The target was a glutaredoxin domain-containing protein from Triticum.

Target sequence: MVSSTNEVRRTVQERPVVVVGRPECCLAVVARHLLLRQGVNPAVLEVSYDADPATLVYALRSKDDNTKLVTDVAFPVVFVGGRLLGGLDRLITMHIAEELVPLLRQAGALWL

Starting nanobody, numbered sequentially along the chain: QVQLQESGGGLVQAGGSLRLSCTASGRTSSIFLMGWFRQAPGKEREFVATVLLIDGFTDYADSVKGRFTISRDNAKNTVYLQMNSLKPEDTAVYYCAAIAIYSGRGRSAEEYWGQGTQVTVSS

This is the structural model for those sequences.
């Protein structure tokens, strides 16, 4: 089941945590697993196998976001609180540094 | 780099049990997660079970929950999949996977796969 860019945008705005990956992406399973470990059940969306992650991320960024274009992002990409967190490496790095739970709380994905 | 070696597959009657093993070698300190995926003929590869190596947290596909148990022996860099109450629909090639992280600008986790081991469950 493949989601359009507009469906991804809507989901990113509606859900506190969204994982976007290619169909059958095992790395998206890992991202979901890590988030479940923290008590968060993310929305997991699939996009076309030939979709470009940098183009998707640019299309979904906020108009008042001053962040430079991100060109070295790879699927899966993770959004928290409607904003790009990064790829799987960023998610794992934040988890190891014990920064992931505070970020999830700030985004309203976890209470307390 | 990381190399994965599976073992333990075979033919078993429905209701039976098998234990799969997967041993990692190489840069094993980089491994964050290990797990099992499977692929039946004509189907897509699907998730079975994973374990986070830092704290042992496990996750399972709904279709195997309660029947399969993933476990680890960190001293041997080995994960196991204990498969109980096997059904014909569990017939597949089972692949061990490892997710390693490498430092670097913008790098995602790297995935490594074993060669696969055949599990066949006869009715």
């Amino acid at each position: 089941m493949v989601s359009s860019t507009n469906e991804v945008r809507r989901t990113v705005q509606e859900r506190p945590v969204v994982v976007v990956g290619r169909p059958e992406c095992c790395l998206a399973v890992v991202a979901r697993h890590l988030l479940l470990r923290q008590g968060v059940n993310p929305a997991v969306l699939e996009v076309s196998y030939d979709a470009d992650p940098a183009t998707l991320v640019y299309a979904l960024r906020s108009k008042d976001d001053n962040t430079k274009l991100v060109t070295d992002v790879a699927f899966p990409v993770v959004f928290v609180g409607g904003r790009l967190l990064g790829g799987l490496d960023r998610l794992i790095t934040m988890h190891i540094a014990e920064e992931l739970v505070p970020l999830l709380r700030q985004a309203g994905a976890l209470w307390l | 780099q990381v190399q994965l070696q599976e073992s333990g597959g075979g033919l078993v009657q429905a209701g039976g049990s098998l234990r799969l093993s997967c041993t990692a070698s190489g840069r094993t300190s980089s491994i964050f997660l290990m797990g099992w995926f499977r692929q039946a003929p004509g189907k897509e590869r699907e998730f079975v079970a994973t374990v986070l190596l830092i704290d042992g947290f496990t996750d399972y596909a709904d279709s195997v929950k309660g029947r399969f148990t993933i476990s680890r022996d960190n001293a041997k860099n080995t994960v196991y999949l204990q498969m109980n109450s096997l059904k014909p629909e569990d017939t597949a090639v089972y692949y061990c996977a490892a997710i390693a992280i490498y430092s670097g600008r913008g790098r995602s986790a790297e995935e490594y796969w074993g060669q696969g081991t055949q599990v066949t469950v006869s009715s």

All structures and binding outcomes here were computed, not measured.

The first round combined L33H, I54V, I99E and E111K. Binder L33 (CDR1) had touched target V30, I99 (CDR3) had touched L27 and V30, and E111 (CDR3) lay against L27; I54 (CDR2) had no consistent partner. The variant was predicted to bind far less avidly than the parent sequence, and no reliable pose emerged. Polar or charged groups may have suited this hydrophobic patch poorly, although no edit could be blamed individually.

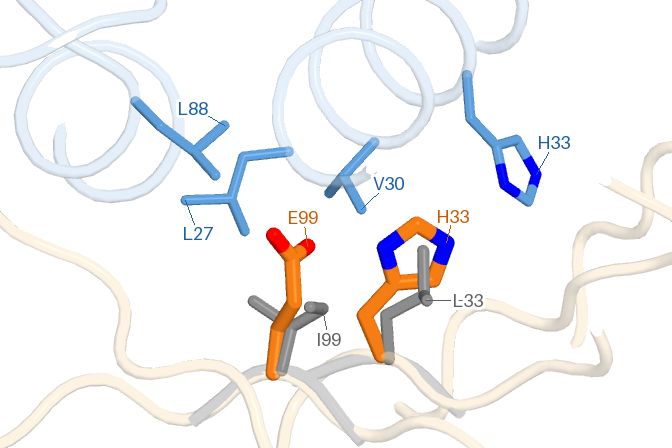
L33H and I99E overlaid on the earlier pose near target L27, V30, H33 and L88, with old side chains gray, new ones orange and target residues blue. Dashes in these pictures mark polar contacts in a single prediction; only those that persist from model to model count as bonds in the text.

Next, I101V shortened a CDR3 side chain resting on target I92. In our computational screen, binding was essentially unchanged. Valine still reached I92, and binder F57 gained a backbone hydrogen bond to target H33. A slightly smaller branched residue apparently sufficed, but the edit was not kept.

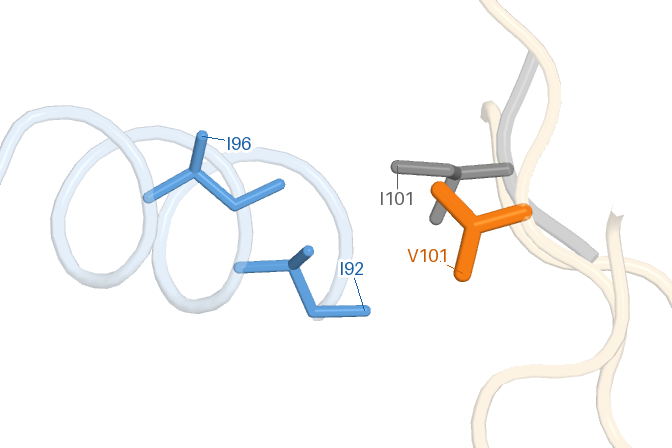
I101V with target I92 and I96.

T58G removed a CDR2 side chain that only grazed target H33. According to the prediction, the binder was no better or worse at holding the target. The marginal contact persisted and the same F57 hydrogen bond appeared, suggesting that the threonine contributed little. The parent sequence stood.

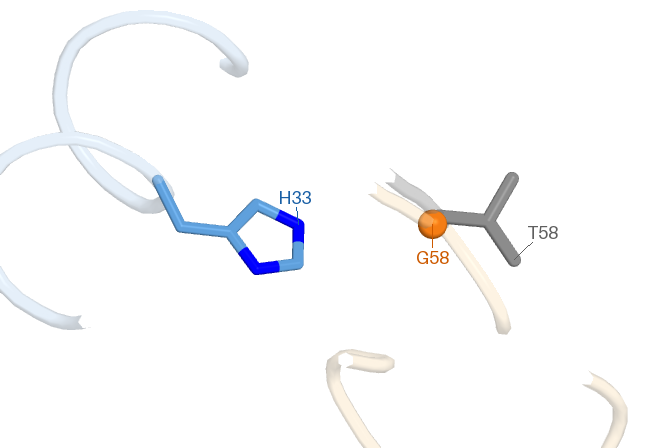
T58G beside target H33.

L33I exchanged the binder leucine lying on target V30 for its isomer. Per the model, binding moved neither up nor down. Isoleucine met V30 too, probably offering equivalent hydrophobic surface, and was not adopted.

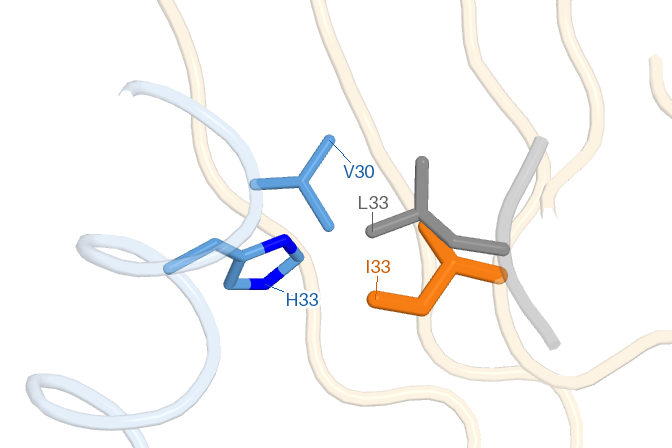
L33I with target V30 and H33.

S108N altered a CDR3 serine at the fringe of target D89. Given this edit, the model expected unaltered binding. Asparagine merely brushed A74 and D89, consistent with a peripheral position, and the serine was retained.

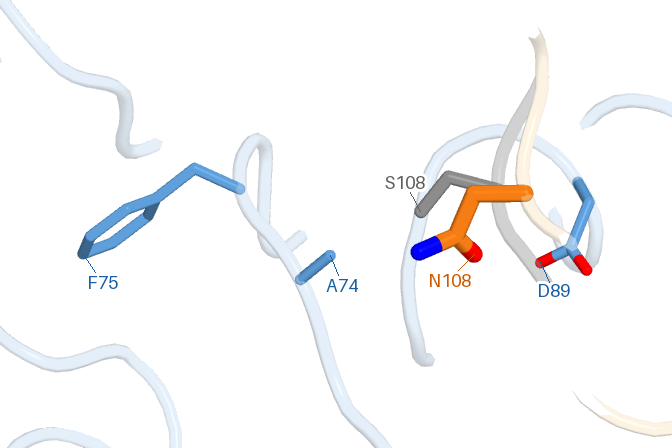
S108N near target A74, F75 and D89.

The following round combined L53W, D55T, I101A and S108G. In CDR2, binder L53 had no stable contact and D55 formed a salt bridge with target R37; I101 touched I92, and S108 skimmed D89. With these edits, predicted affinity fell sharply, and the complex could not be placed reliably. Removing both the charge pair and hydrophobic bulk was a plausible cause, though neither was isolated.

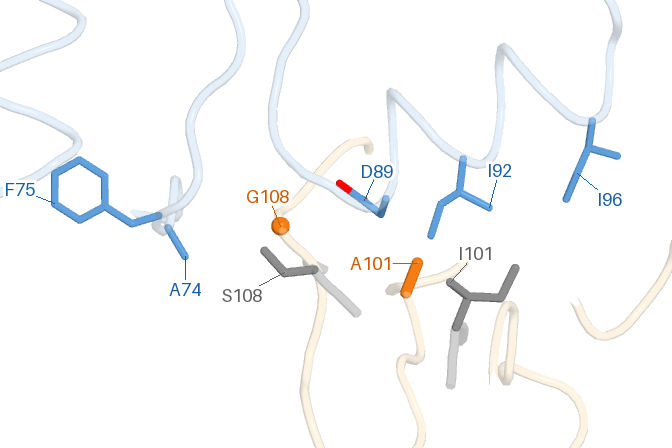
S108G and I101A near target A74, F75, D89, I92 and I96.

F57T and D59S were made together in CDR2. Binder F57 had lain across target H33, L36 and R37, while D59 touched H33 and formed a salt bridge with R32. The variant was predicted to bind less avidly than the parent sequence and gave no dependable pose. Two small polar residues probably left this helix face poorly covered.

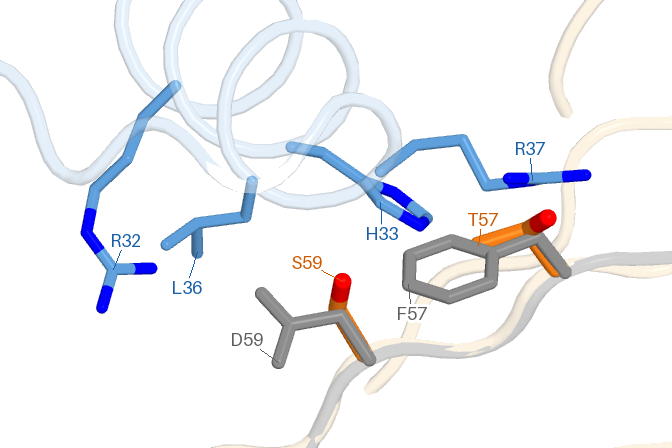
F57T and D59S overlaid on the earlier pose near target R32, H33, L36 and R37.

R107I and A109H changed CDR3, where R107 had only skirted target D89 and A109 had touched L88. In our computational screen, the pair strengthened binding. I107 settled on target I92 and T93, while H109 contacted L27 and L88 and hydrogen-bonded to D89, including through backbone. Binder I99 lost L27, but D55 pressed against R37 and F57 gained its backbone bond to H33. Broader hydrophobic coverage with a polar partner for D89 probably explained the gain, and the pair entered the parent sequence.

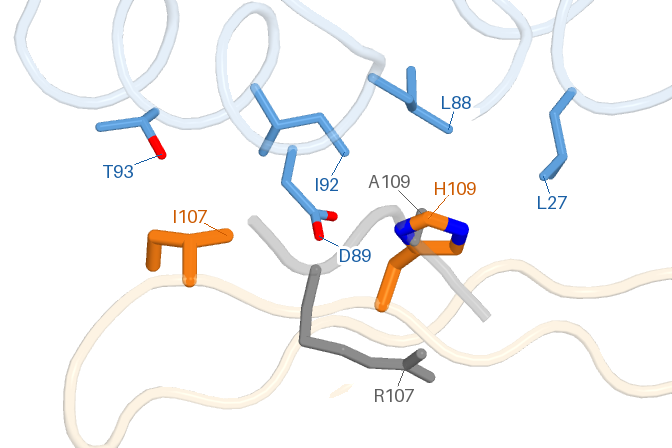
A109H and R107I with target L27, L88, D89, I92 and T93.

F32S was then paired with H109A. Binder F32 (CDR1) had rested on target L34 and H95, and H109 had engaged L27, L88 and D89. According to the prediction, the binder became worse at holding the target. Neither small replacement kept a stable contact, and the pose shifted, with binder L33 losing V30 and H33. One or both rings probably helped seat the binder, and both were retained.

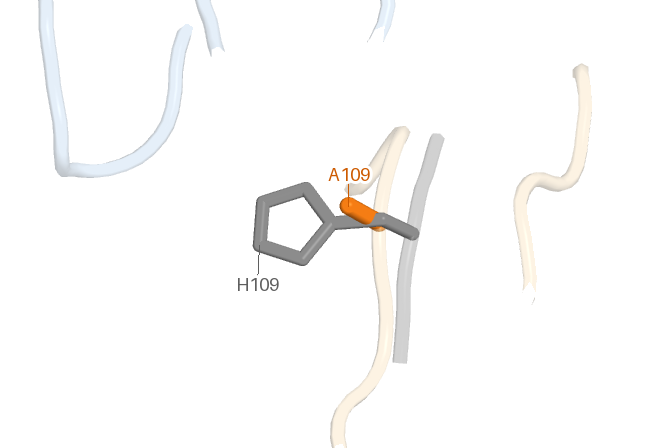
H109A, with the old binder overlaid on the new pose and no target residue close enough to draw.

D59Y replaced the binder aspartate that paired with target R32 and touched H33. Per the model, binding moved upward. Tyrosine spread over V29, R32, H33 and L36 and hydrogen-bonded to R32, while binder E111 regained L27. The salt bridge thus appeared dispensable, with wider packing and a neutral hydrogen bond more than compensating. The edit was carried forward.

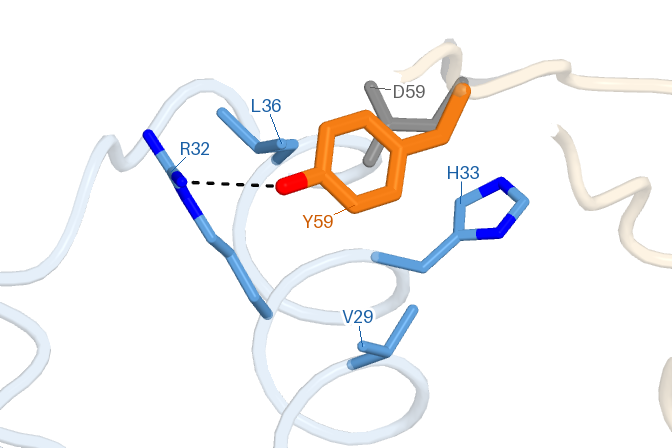
D59Y with target V29, R32, H33 and L36.

The next round combined L33W, Y59N, S108K and E110S. Binder L33 had touched target V30 and H33, Y59 had covered V29, R32, H33 and L36, S108 had grazed D89, and E110 (CDR3) had no regular partner. Given these edits, the model expected improved binding. W33 contacted target C26, V30 and H33 and hydrogen-bonded to H33, whereas N59 kept only H33. K108 stayed marginal, S110 remained unengaged, and binder E111 lost L27. The large indole, able to both pack and donate a hydrogen bond, may have offset the lost tyrosine contacts, but it was not tested alone. All four edits joined the parent sequence.

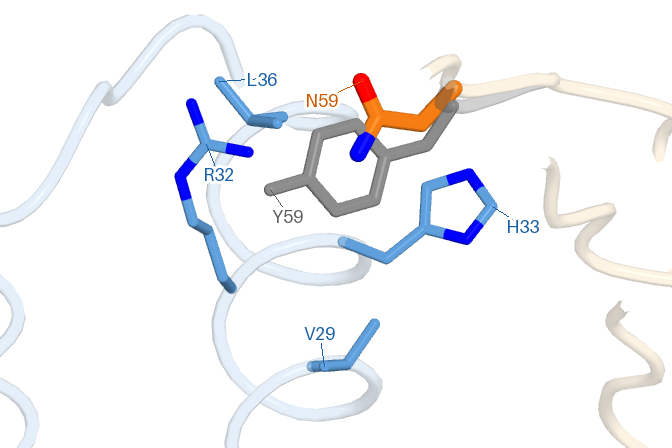
Y59N with target V29, R32, H33 and L36.

F32W enlarged the binder ring that now sat on target L34 and I92. With this edit, predicted affinity held steady. Tryptophan met the same partners, so the added bulk seemed tolerated but unproductive, and phenylalanine stayed.

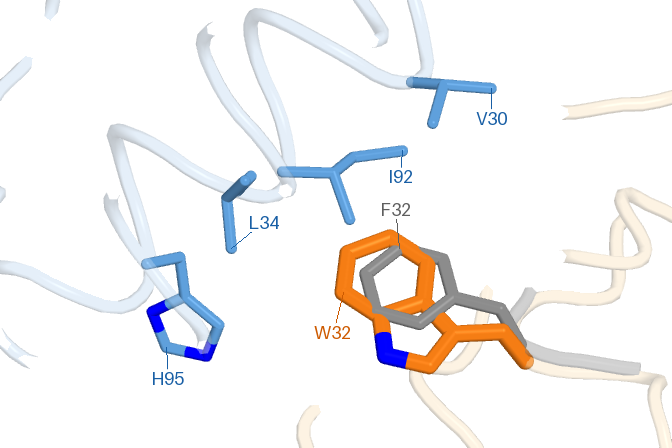
F32W with target V30, L34, I92 and H95.

L52Y and I107Y followed. Binder L52 (CDR2) had nestled against target H33, L34 and R37, and I107 against I92 and T93. The variant was predicted to bind less avidly than the parent sequence. Y52 traded the leucine's packing for a hydrogen bond to H95, and Y107 touched T93 and I96 instead. Binder F32 lost L34 and I92 to W33, which lost its hydrogen bond to target H33. The larger rings may have disturbed neighboring packing, and neither was kept.

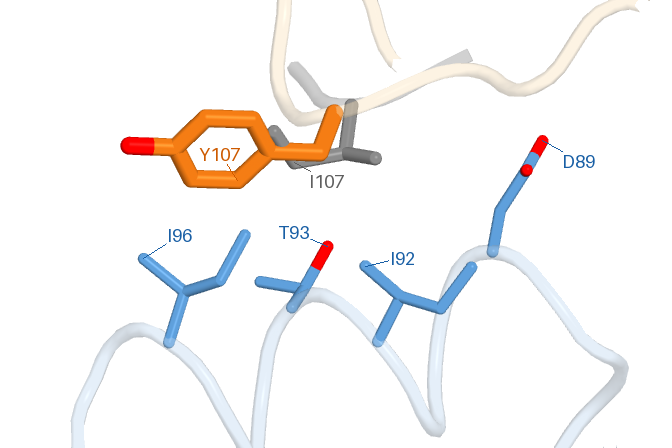
I107Y with target D89, I92, T93 and I96.

D55Q, F57K, N59F and I101A were then combined. Binder D55 had paired with target R37, F57 had engaged H33, L36 and R37, N59 had touched H33, and I101 had touched I92. In our computational screen, the set greatly weakened binding. Q55 touched R37 without a salt bridge, K57 kept only R37, A101 scarcely reached I92 and I96, and binder W33 lost target H33. F59 did contact H33 and L36, but this probably could not offset lost packing and the positive charge placed beside R37. The set was discarded.

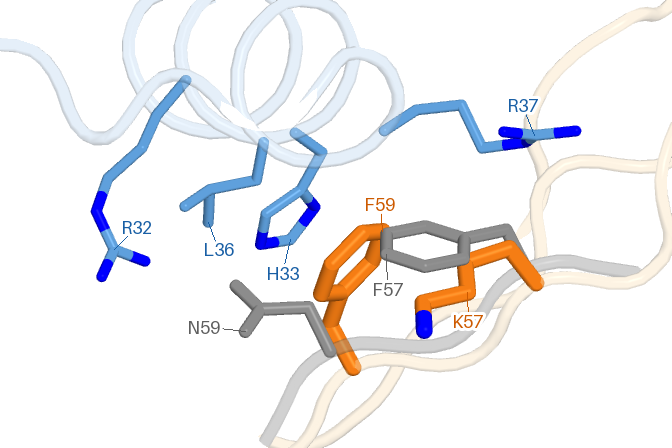
N59F and F57K with target R32, H33, L36 and R37.

L52F and D55S altered the binder leucine on target H33, L34 and R37 and the aspartate paired with R37. According to the prediction, the binder became much worse at holding the target. F52 kept H33 and L34 but not R37, S55 hardly reached R37, and binder F32 lost L34. Weaker engagement of the arginine, crowding by the ring, or both could have been responsible. The parent sequence remained.

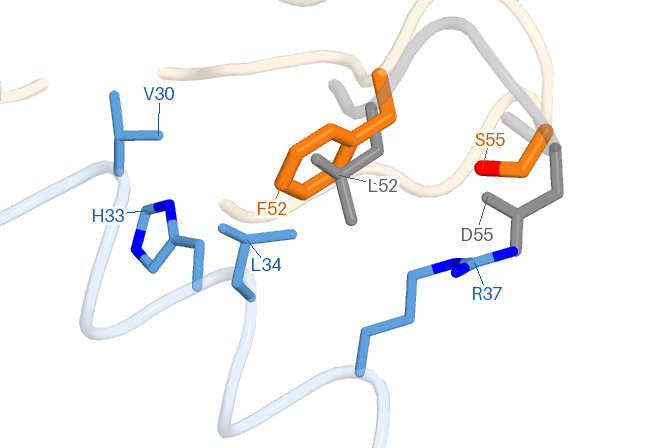
L52F and D55S with target V30, H33, L34 and R37.

L52Y was also tested alone, again replacing the leucine on target H33, L34 and R37. Per the model, binding moved steeply downward. Tyrosine touched R37 and hydrogen-bonded to H95 but left H33 and L34, and binder F32 again lost L34. The site seemed to fit leucine better than an aromatic ring. The contacts did not explain why the loss was milder alongside I107Y.

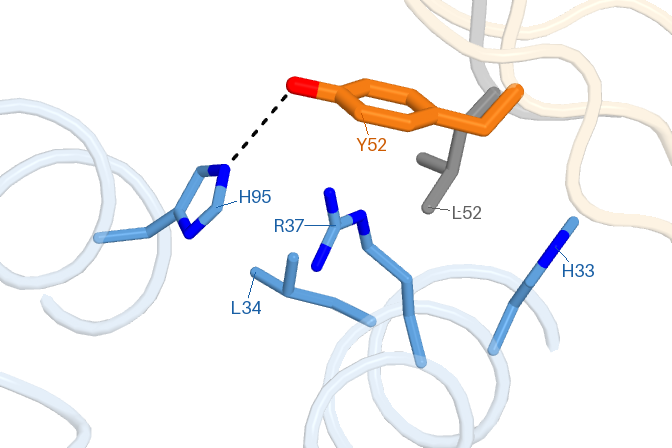
L52Y with target H33, L34, R37 and H95.

The best design overall carried L33W, D59N, R107I, S108K, A109H and E110S. It had a confidently modelled interface and was predicted to bind far better than the starting nanobody.

Final sequence: QVQLQESGGGLVQAGGSLRLSCTASGRTSSIFWMGWFRQAPGKEREFVATVLLIDGFTNYADSVKGRFTISRDNAKNTVYLQMNSLKPEDTAVYYCAAIAIYSGRGIKHSEYWGQGTQVTVSS

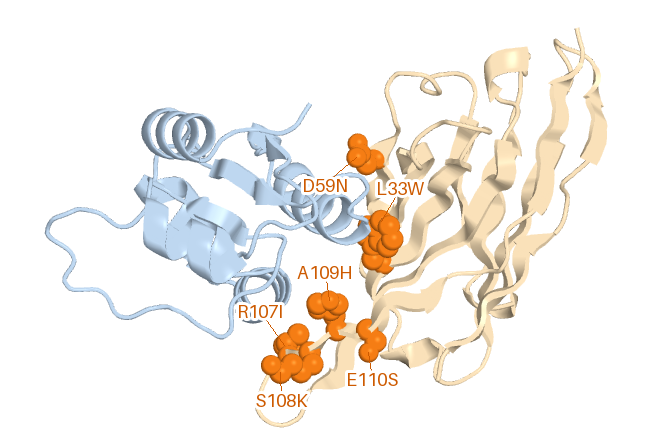
The final complex, with the target pale blue, the binder pale orange and side chains differing from the start as orange spheres.

Overall, the predictions favored hydrophobic coverage of two helical target stretches, C26 to R37 and L88 to I96, supported by well-placed polar groups. On the first, the preferred binder had tryptophan at 33 against target C26, V30 and H33, leucine at 52, phenylalanine at 57 and aspartate at 55 facing R37. Binder T50 hydrogen-bonded to target H33, I99 covered V30, and framework F37, F47 and W113 covered C26 and V29. Position 59 needed no negative charge: tyrosine outperformed aspartate, and asparagine was acceptable alongside other edits.

On the second stretch, the predictions favored isoleucine at 107 together with histidine at 109, serving target L88, D89, I92 and T93. Position 101 accepted isoleucine or valine, and 32 accepted phenylalanine or tryptophan, while 58 and 108 appeared peripheral. The clearest edit to avoid was tyrosine at 52. Phenylalanine there, charge at 99, loss of D55 or F57, and very small residues at 32, 101 or 109 were also disfavored, although that evidence came only from combined edits.